# Binder variants against an IclR-family regulator from Haloterrigena turkmenica

Trp123 is the most distinctive residue of this site: a broad aromatic side chain on a target helix, with charged Arg122 and Glu126 close by. The target is a transcriptional regulator of the IclR family from Haloterrigena turkmenica, and the sequence used may be one domain of it. IclR-family proteins are DNA-binding regulators of bacterial and archaeal genes.

Target sequence: MTLRQYTLIHASAVGKAVLAENPMEYVHDIIEGLRRHTQNTLTDRKTLLEELKKIREWGYATTDGESRDGIQAAARVVQGSNQGALGSISIYGPTYNFPSYEIVAETLLPAVDELEEEIRSRWKKEL

Besides the helix carrying Trp123, the site has a strand region running from Gln83 to Pro94, and a greasy patch made by Leu108, Ala111 and Leu115, with Thr107 beside it. The binder is a 74-residue minibinder.

Starting design: MISAEELFDLMLKEVLPMARKLKDGQGLQFQILIIDPKKKEPITVPISLPPDDEEEMKREAAEARRRFEEKLKQ

Co-folded model of the target and the binder:
């Protein structure tokens, strides 16, 4: 399934994290339709693009009931050296026991940073 | 260049310590974006763990690897 076929890409934390790492022209091309999954889903193109800019600034994406009611998530993209995004990692769970985004970020961001450093180290050894 | 399999192993290695801190109903998910140069389709690998059982965590990780490898064949 391509990014264009990923109907939850705008409503999931992993999807928004990946979208935020792409050039805006590409994002415009793949978000022609924004299906509503919940009352909280971002279905306005301009609103989504503004969210993606904040995600790039913050370094992680969040969702609060945007793909499924009562589920929260936080995600961070995994960057390659010169290839752009390689993937993303998220923590998700029910709202009633989900940690604050600050606590999730304190766990998630260093883990991704360490992974990116390991990837860079292995890439260098192959050169 | 890192292969999709190498990336999966590195991501799993990094997320397992995080998974040990999860509570009931929480989970980890990761995806790999670059599998096929013609397709930029993410592969989602959900890990849902009882946080206090290392052997169950290892079984879930092994099953996640099997699902990932099956998706690479598609």
């Amino acid at each position: 399934m391509t990014l264009r076929q990923y109907t939850l890409i705008h409503a999931s934390a992993v999807g928004k994290a990946v979208l935020a790492e792409n050039p805006m022209e590409y994002v415009h091309d793949i978000i022609e339709g924004l299906r509503r999954h919940t009352q909280n889903t971002l279905t306005d193109r301009k609103t989504l693009l503004e969210e993606l800019k904040k995600i790039r600034e913050w370094g992680y994406a969040t969702t609060d009931g945007e793909s499924r009611d009562g589920i929260q998530a936080a995600a961070r993209v995994v960057q390659g050296s010169n290839q752009g995004a390689l993937g993303s990692i998220s923590i998700y769970g029910p709202t009633y026991n989900f940690p604050s985004y600050e606590i999730v970020a304190e766990t998630l961001l260093p883990a991704v940073d360490e992974l990116e450093e390991e990837i860079r180290s292995r890439w260098k050894k192959e050169l | 260049m890192i292969s999709a399999e190498e990336l999966f192993d590195l991501m799993l290695k990094e997320v397992l310590p995080m998974a040990r801190k999860l509570k009931d109903g929480q989970g980890l998910q990761f995806q790999i974006l670059i599998i096929d140069p013609k397709k930029k389709e993410p592969i989602t690998v959900p890990i849902s763990l009882p946080p206090d059982d290392e052997e169950e965590m290892k079984r879930e990780a092994a099953e996640a690897r099997r699902r990932f490898e099956e998706k690479l064949k598609q």

The binder's first helix lies over the target's helices, with Leu7, Leu10, Met11, Val15 and Met18 facing the greasy patch and the strand. Its first strand, from Gln29 onward, pairs backbone to backbone with the target's strand at Ser90, Ser88 and Leu86. Both the structures and the binding effects below are computed, so every outcome is a prediction and not a measurement.

Each variant is built on the current lead, meaning the best design so far.

## 1. M1H

M1H on the binder: predicted binding is up vs. the starting design, and this variant becomes the current lead. Residue 1 sits in the loop before the first helix. As methionine, it rests against the target's Trp123, and its backbone hydrogen-bonds to Glu126. As histidine, it keeps that backbone bond but lies against Gln83 instead. A likely reason is that histidine, both aromatic and polar, suits a corner that offers polar as well as aromatic neighbors.

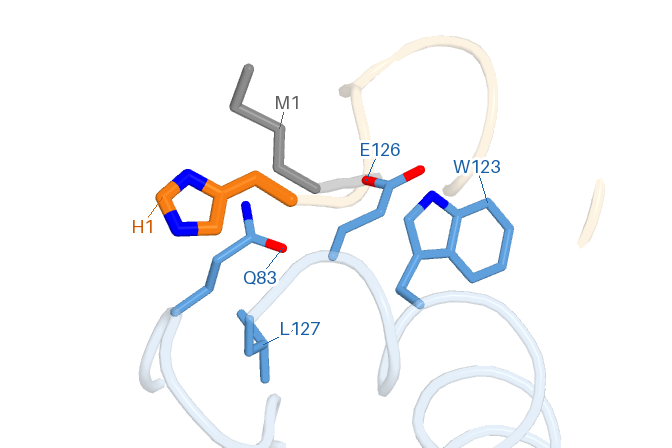
Close-up of M1H, with the old side chain in gray, the new one in orange and the target's Gln83, Trp123, Glu126 and Leu127 in blue. These views use one predicted model apiece and draw its polar contacts as dashes; some don't hold up in repeat predictions, and the text doesn't count them.

## 2. K40D

With K40D in place, the binder is predicted to match the current lead, which stays as it was. Residue 40 is in a loop beyond the first strand. Neither the lysine nor the aspartate makes a lasting contact with the target, so even a reversal of charge has little to act on here. Some contacts shift near the binder's first residues, with no predicted net effect.

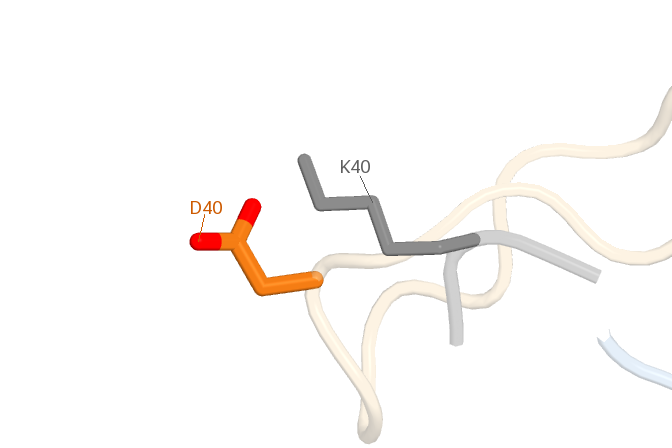
Close-up of K40D, with the old binder laid onto the new pose.

## 3. Q31L

The Q31L variant of this binder is predicted to be no different from the current lead in binding, so the lead is unchanged. Gln31 sits mid-strand, paired with the target's Ser88 through the backbone, while its side chain hydrogen-bonds to Ser88 and touches Val14. Leucine keeps the backbone pairing and loses the side-chain bond, but gains contact with the target's Tyr6 and Val18. The polar loss and the greasy gain probably cancel.

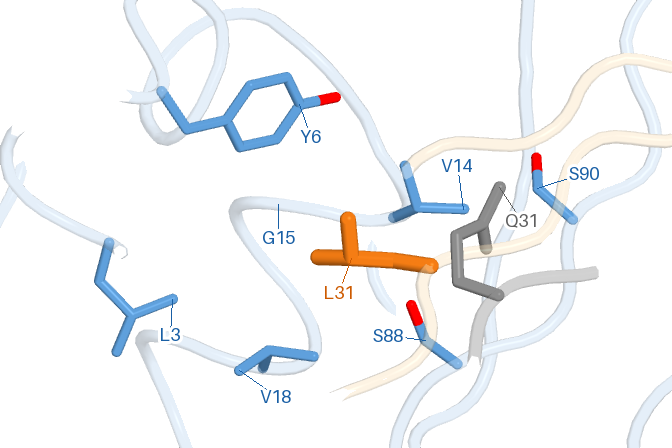
Close-up of Q31L with the target's Leu3, Tyr6, Val14, Gly15, Val18, Ser88 and Ser90.

## 4. V15L

By prediction, V15L appears to compromise binding, and the current lead stays. Val15 is on the first helix, facing the target's strand at Ile89. Leucine still touches Ile89, so the main contact survives on paper. The extra bulk may crowd a tight spot between helix and strand: nearby, the binder's Glu14 loses Ala111 and comes close to the like-charged Glu118.

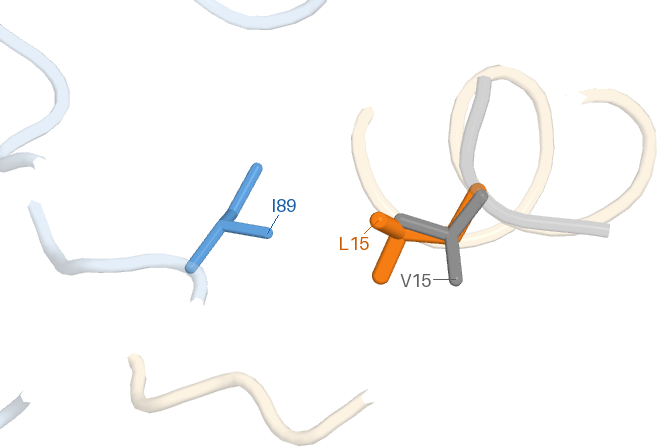
Close-up of V15L with the target's Ile89.

## 5. D24P/K40E/E41A

D24P/K40E/E41A on the binder: predicted binding is down vs. the current lead, which is kept. All three positions are in loops. Asp24 only grazes the target's Asn97, while Pro24 hydrogen-bonds to it through its backbone. Glu40 gains a backbone pairing with the target's Met1, and Ala41 gives up a light touch on Gln5 and Tyr6. The contacts don't explain the drop, and this variant alone can't say which substitution is responsible.

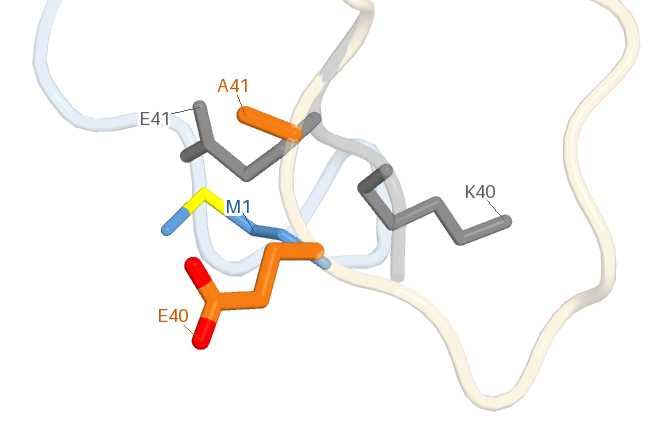
Close-up of K40E and E41A with the target's Met1, the old binder laid onto the new pose.

## 6. L33F

With L33F in place, the binder is predicted to match the current lead, and the lead stands. Leu33 is on the first strand, paired with the target's Leu86 and resting against Ala85, Leu86 and Gly87. Phenylalanine keeps all of this and reaches Val14 and Val18 as well. Leucine may already fill the greasy space well enough that a larger ring adds little.

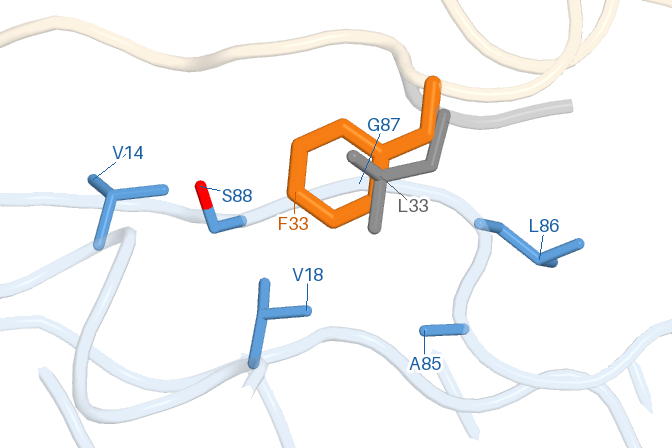
Close-up of L33F with the target's Val14, Val18, Ala85, Leu86, Gly87 and Ser88.

## 7. L7A/I32K/L33M

The L7A/I32K/L33M variant of this binder is predicted to be a far weaker binder than the current lead, which remains in place. Leu7 on the helix and Leu33 on the strand both lie against the target's Leu86, and Ile32 brushes it. With the three substitutions together, the model no longer settles on a trustworthy arrangement of the complex, so the new contacts can't be read. Trimming Leu7 and adding a charge beside a greasy patch are both plausible causes, but they aren't separated here.

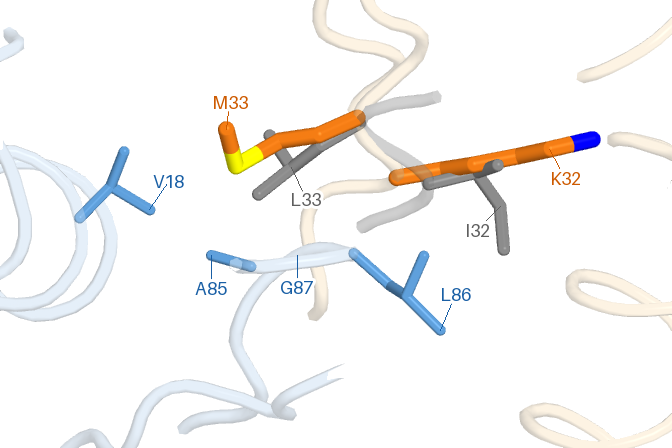
Close-up of L33M and I32K with the target's Val18, Ala85, Leu86 and Gly87.

## 8. L33W

By prediction, L33W appears to be neutral, and the current lead is unchanged. Tryptophan keeps leucine's backbone pairing with the target's Leu86 and spreads over more of the surface, adding Met1, Val14, Val18, Val77 and Ser88. As with phenylalanine, the added aromatic area doesn't translate into predicted affinity. Contacts lost by the binder's Ile2 and Gln31 may offset part of the gain.

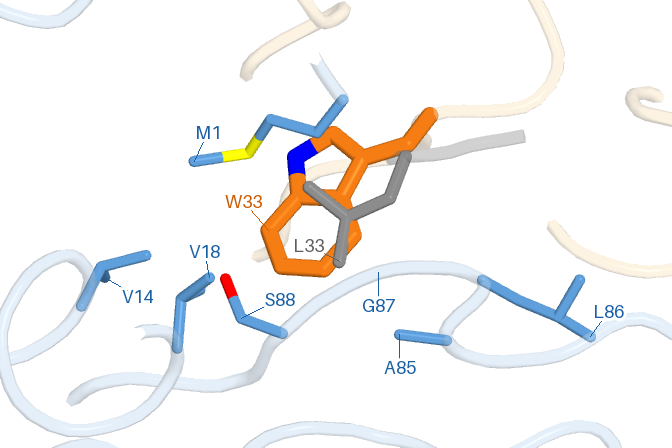
Close-up of L33W with the target's Met1, Val14, Val18, Ala85, Leu86, Gly87 and Ser88.

## 9. E41A

E41A on the binder: predicted binding is flat vs. the current lead, which carries on. Glu41, in the loop after the first strand, only grazes the target's Gln5 and Tyr6, and alanine makes no lasting contact at all. Probably little is lost because so little was there. This also makes E41A an unlikely sole cause of the drop seen with D24P/K40E/E41A.

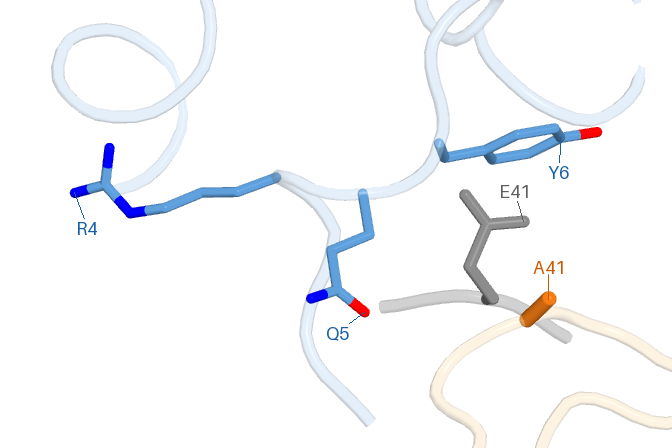
Close-up of E41A with the target's Arg4, Gln5 and Tyr6.

## 10. E6R/D24E/K40E

With E6R/D24E/K40E in place, the binder is predicted to match the current lead, so nothing is carried forward. Glu6, on the first helix, rests against the target's Trp123; Arg6 instead ends up near Arg122, a like charge. Glu24 gains a backbone hydrogen bond to Asn97, and Glu40 still touches nothing steadily. A new salt bridge between the binder's Lys13 and the target's Glu118 may help balance the unfavorable charge at position 6.

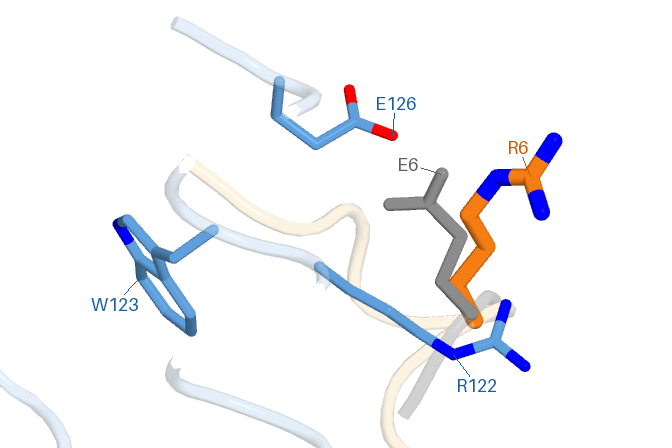
Close-up of E6R with the target's Arg122, Trp123 and Glu126.

## 11. H1F/M11I/Q31L

The H1F/M11I/Q31L variant of this binder is predicted to be no different from the current lead in binding, and the lead stays. Phe1 still lies against the target's Gln83, but its backbone bond moves from Glu126 to Trp123. On the helix, Ile11 swaps Ser88 and Leu115 for Ile89. Leu31 again trades a side-chain hydrogen bond to Ser88 for contact with Tyr6 and Val18. Greasy side chains seem tolerated at all three positions, though opposing effects could be hidden in the sum.

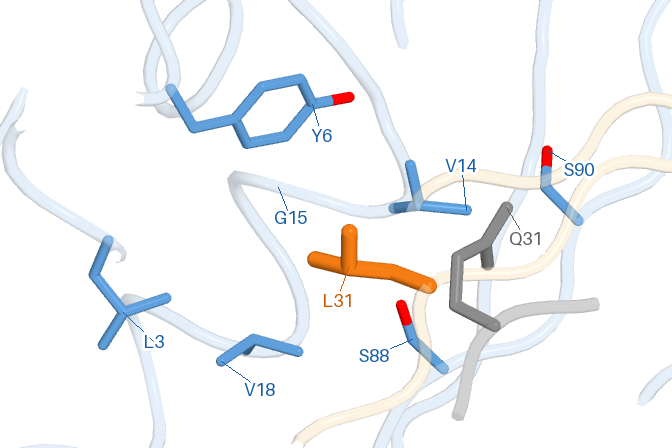
Close-up of Q31L with the target's Leu3, Tyr6, Val14, Gly15, Val18, Ser88 and Ser90.

## 12. I35Y

By prediction, I35Y appears to boost binding, and M1H/I35Y is the new current lead. Residue 35 is at the far end of the first strand. Isoleucine makes no lasting contact there, whereas the tyrosine side chain hydrogen-bonds to the backbone of the target's Ala85. The likely gain is a longer side chain with a polar tip, which turns an idle position into a working one. The binder's Glu41 also forms a salt bridge with the target's Arg4.

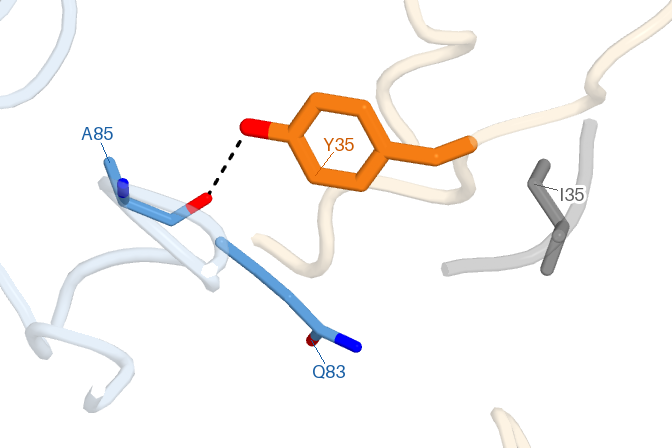
Close-up of I35Y with the target's Gln83 and Ala85, the old binder laid onto the new pose.

## 13. E14Q

E14Q on the binder: predicted binding is flat vs. the current lead, which is kept. Glu14 is on the first helix, against the target's Leu115 and close to the like-charged Glu114. Glutamine removes the charge clash and still rests against Leu115. Since relieving the clash brings no predicted benefit, the repulsion probably costs little here.

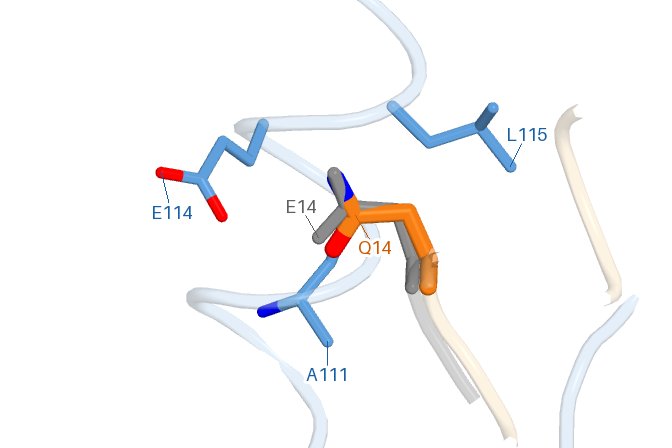
Close-up of E14Q with the target's Ala111, Glu114 and Leu115.

## 14. Q31I

With Q31I in place, the binder is predicted to match the current lead, so glutamine stays. Isoleucine keeps the backbone pairing with the target's Ser88 and the contact with Val14, and adds Tyr6. This agrees with the leucine variants: a greasy side chain here finds more surface without any predicted gain. The strand's backbone pairing, which all of them keep, may matter more.

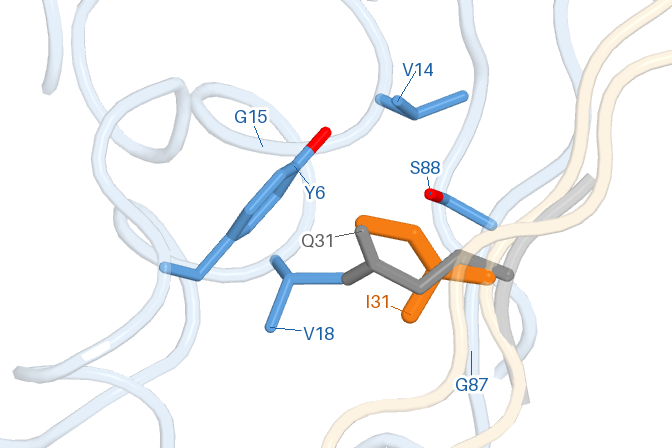
Close-up of Q31I with the target's Tyr6, Val14, Gly15, Val18, Gly87 and Ser88.

## 15. M11A/Q29G/L33D

The M11A/Q29G/L33D variant of this binder is predicted to be a stronger binder than the current lead, and it becomes the new one. The pose shifts, and the binder's strand now pairs further along the target's: Gly29 with Tyr92 instead of Ser90, and Asp33 with Ser88 instead of Leu86. Asp33 also hydrogen-bonds to Ser88 through its side chain, a sensible partner for an acid. Ala11 only grazes Ile89 and Leu115, where methionine had rested. The three substitutions arrive together, so none can be credited alone.

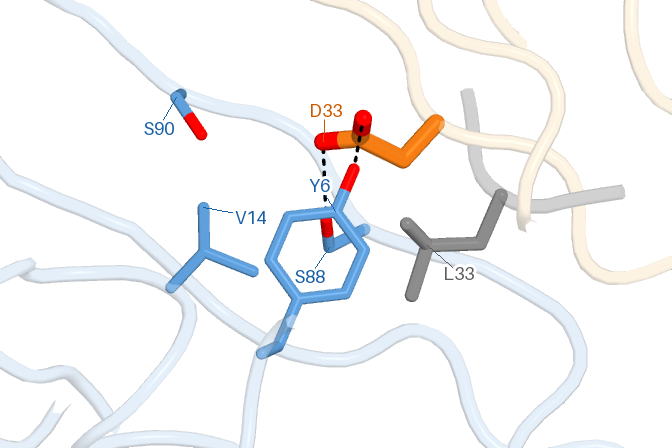
Close-up of L33D with the target's Tyr6, Val14, Ser88 and Ser90, the old binder laid onto the new pose.

## 16. E6D/G29S/Q31T

By prediction, E6D/G29S/Q31T appears to compromise binding badly, and the current lead stays. In the lead, Glu6 forms a salt bridge with the target's Arg122; the shorter Asp6 makes no lasting contact. Ser29 and Thr31 keep their backbone pairings with Tyr92 and Ser90. The lost salt bridge is a candidate cause, but the contacts don't account for so large a fall.

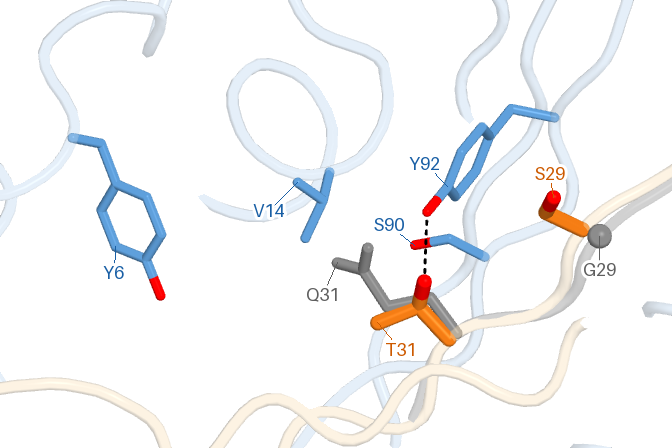
Close-up of Q31T and G29S with the target's Tyr6, Val14, Ser90 and Tyr92.

## 17. A11S/E14L/P42A

A11S/E14L/P42A on the binder: predicted binding is down vs. the current lead, which is retained. Ser11 only grazes Ile89 and Leu115, just as alanine does. Leu14 sheds the like charge near Glu114 but also loses Ala111. In the loop, Pro42 rests against the target's Tyr6, while Ala42 merely brushes Gln5. The smaller alanine's loss of Tyr6 is one plausible contributor, not an isolated one.

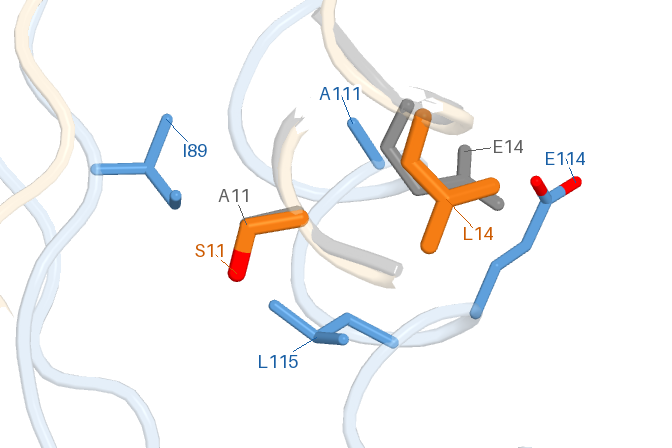
Close-up of E14L and A11S with the target's Ile89, Ala111, Glu114 and Leu115.

## 18. F30Y

With F30Y in place, the binder is predicted to match the current lead, which doesn't change. Phe30, on the first strand, lies against the target's Ile91, and tyrosine does the same. The added hydroxyl finds no partner on the target, so the swap is probably close to even.

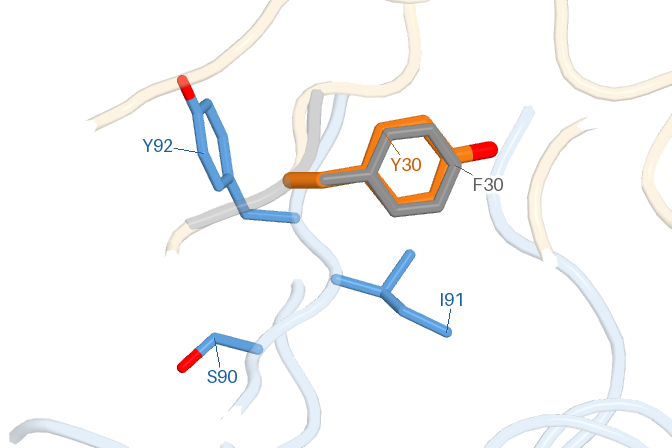
Close-up of F30Y with the target's Ser90, Ile91 and Tyr92.

## 19. E41D

The E41D variant of this binder is predicted to be no different from the current lead in binding, and the lead stands. Aspartate keeps the charge on a shorter side chain and, like glutamate, only grazes the target's Gln5. With so slight a contact, the length of the side chain probably has little to influence.

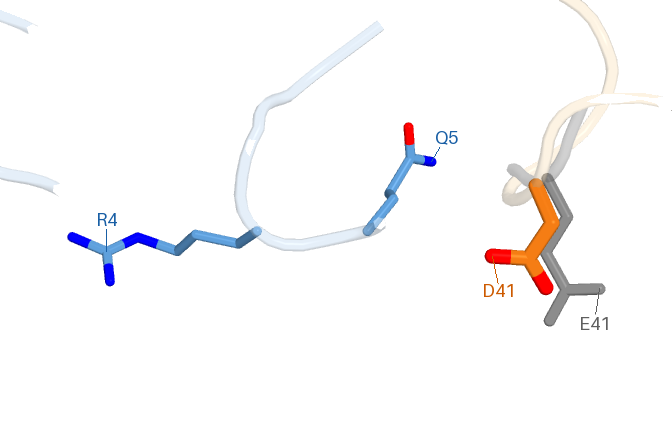
Close-up of E41D with the target's Arg4 and Gln5.

## The best design

The best design overall is the lead from variant 15, carrying M1H/M11A/Q29G/L33D/I35Y. It is predicted to bind far better than the starting design, with a confidently modelled interface.

Final design: HISAEELFDLALKEVLPMARKLKDGQGLGFQIDIYDPKKKEPITVPISLPPDDEEEMKREAAEARRRFEEKLKQ

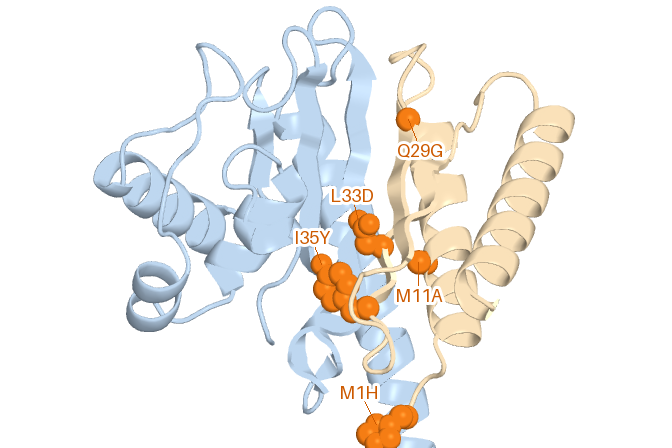
The whole final complex, with the target in pale blue, the binder in pale orange and the side chains that differ from the start as orange spheres.

## What this target wants from a binder

The predictions favor a strand that pairs along the target's Ser88, Ser90 and Tyr92, beside a helix that covers its greasy patch. In the final design, Tyr35 has moved with the strand: it pairs with Leu86 and lies against Met1, Tyr6, Ala85, Leu86 and Gly87. A large side chain with a polar tip at position 35 is the clearest single gain on the strand. Asp33 suits Ser88 in the shifted pose, though its value isn't separated from that of Gly29 and Ala11. In the earlier pose, leucine, phenylalanine and tryptophan at position 33 are predicted to be equivalent, so more aromatic surface is no goal in itself.

On the helix, the predictions favor keeping Val15 against Ile89, since leucine alone weakens predicted binding. Leu7 and Leu10 supply greasy contacts with Leu86, Ile119 and Leu115. Cutting Leu7 to alanine is best avoided, although it was tried only alongside other substitutions. Glu6 pairs with Arg122 in the final pose and is worth keeping, with the same caution: arginine was tolerated in the earlier pose, and aspartate failed only in company.

At the loop positions, histidine at residue 1 is favored over methionine, and Pro42 is a sensible partner for Tyr6. Positions 40 and 41 seem to have little say, so they are better places to adjust other properties than to seek affinity. Proline at position 24 is a reasonable thing to avoid, because its companions look harmless in other variants, but it was never tested alone.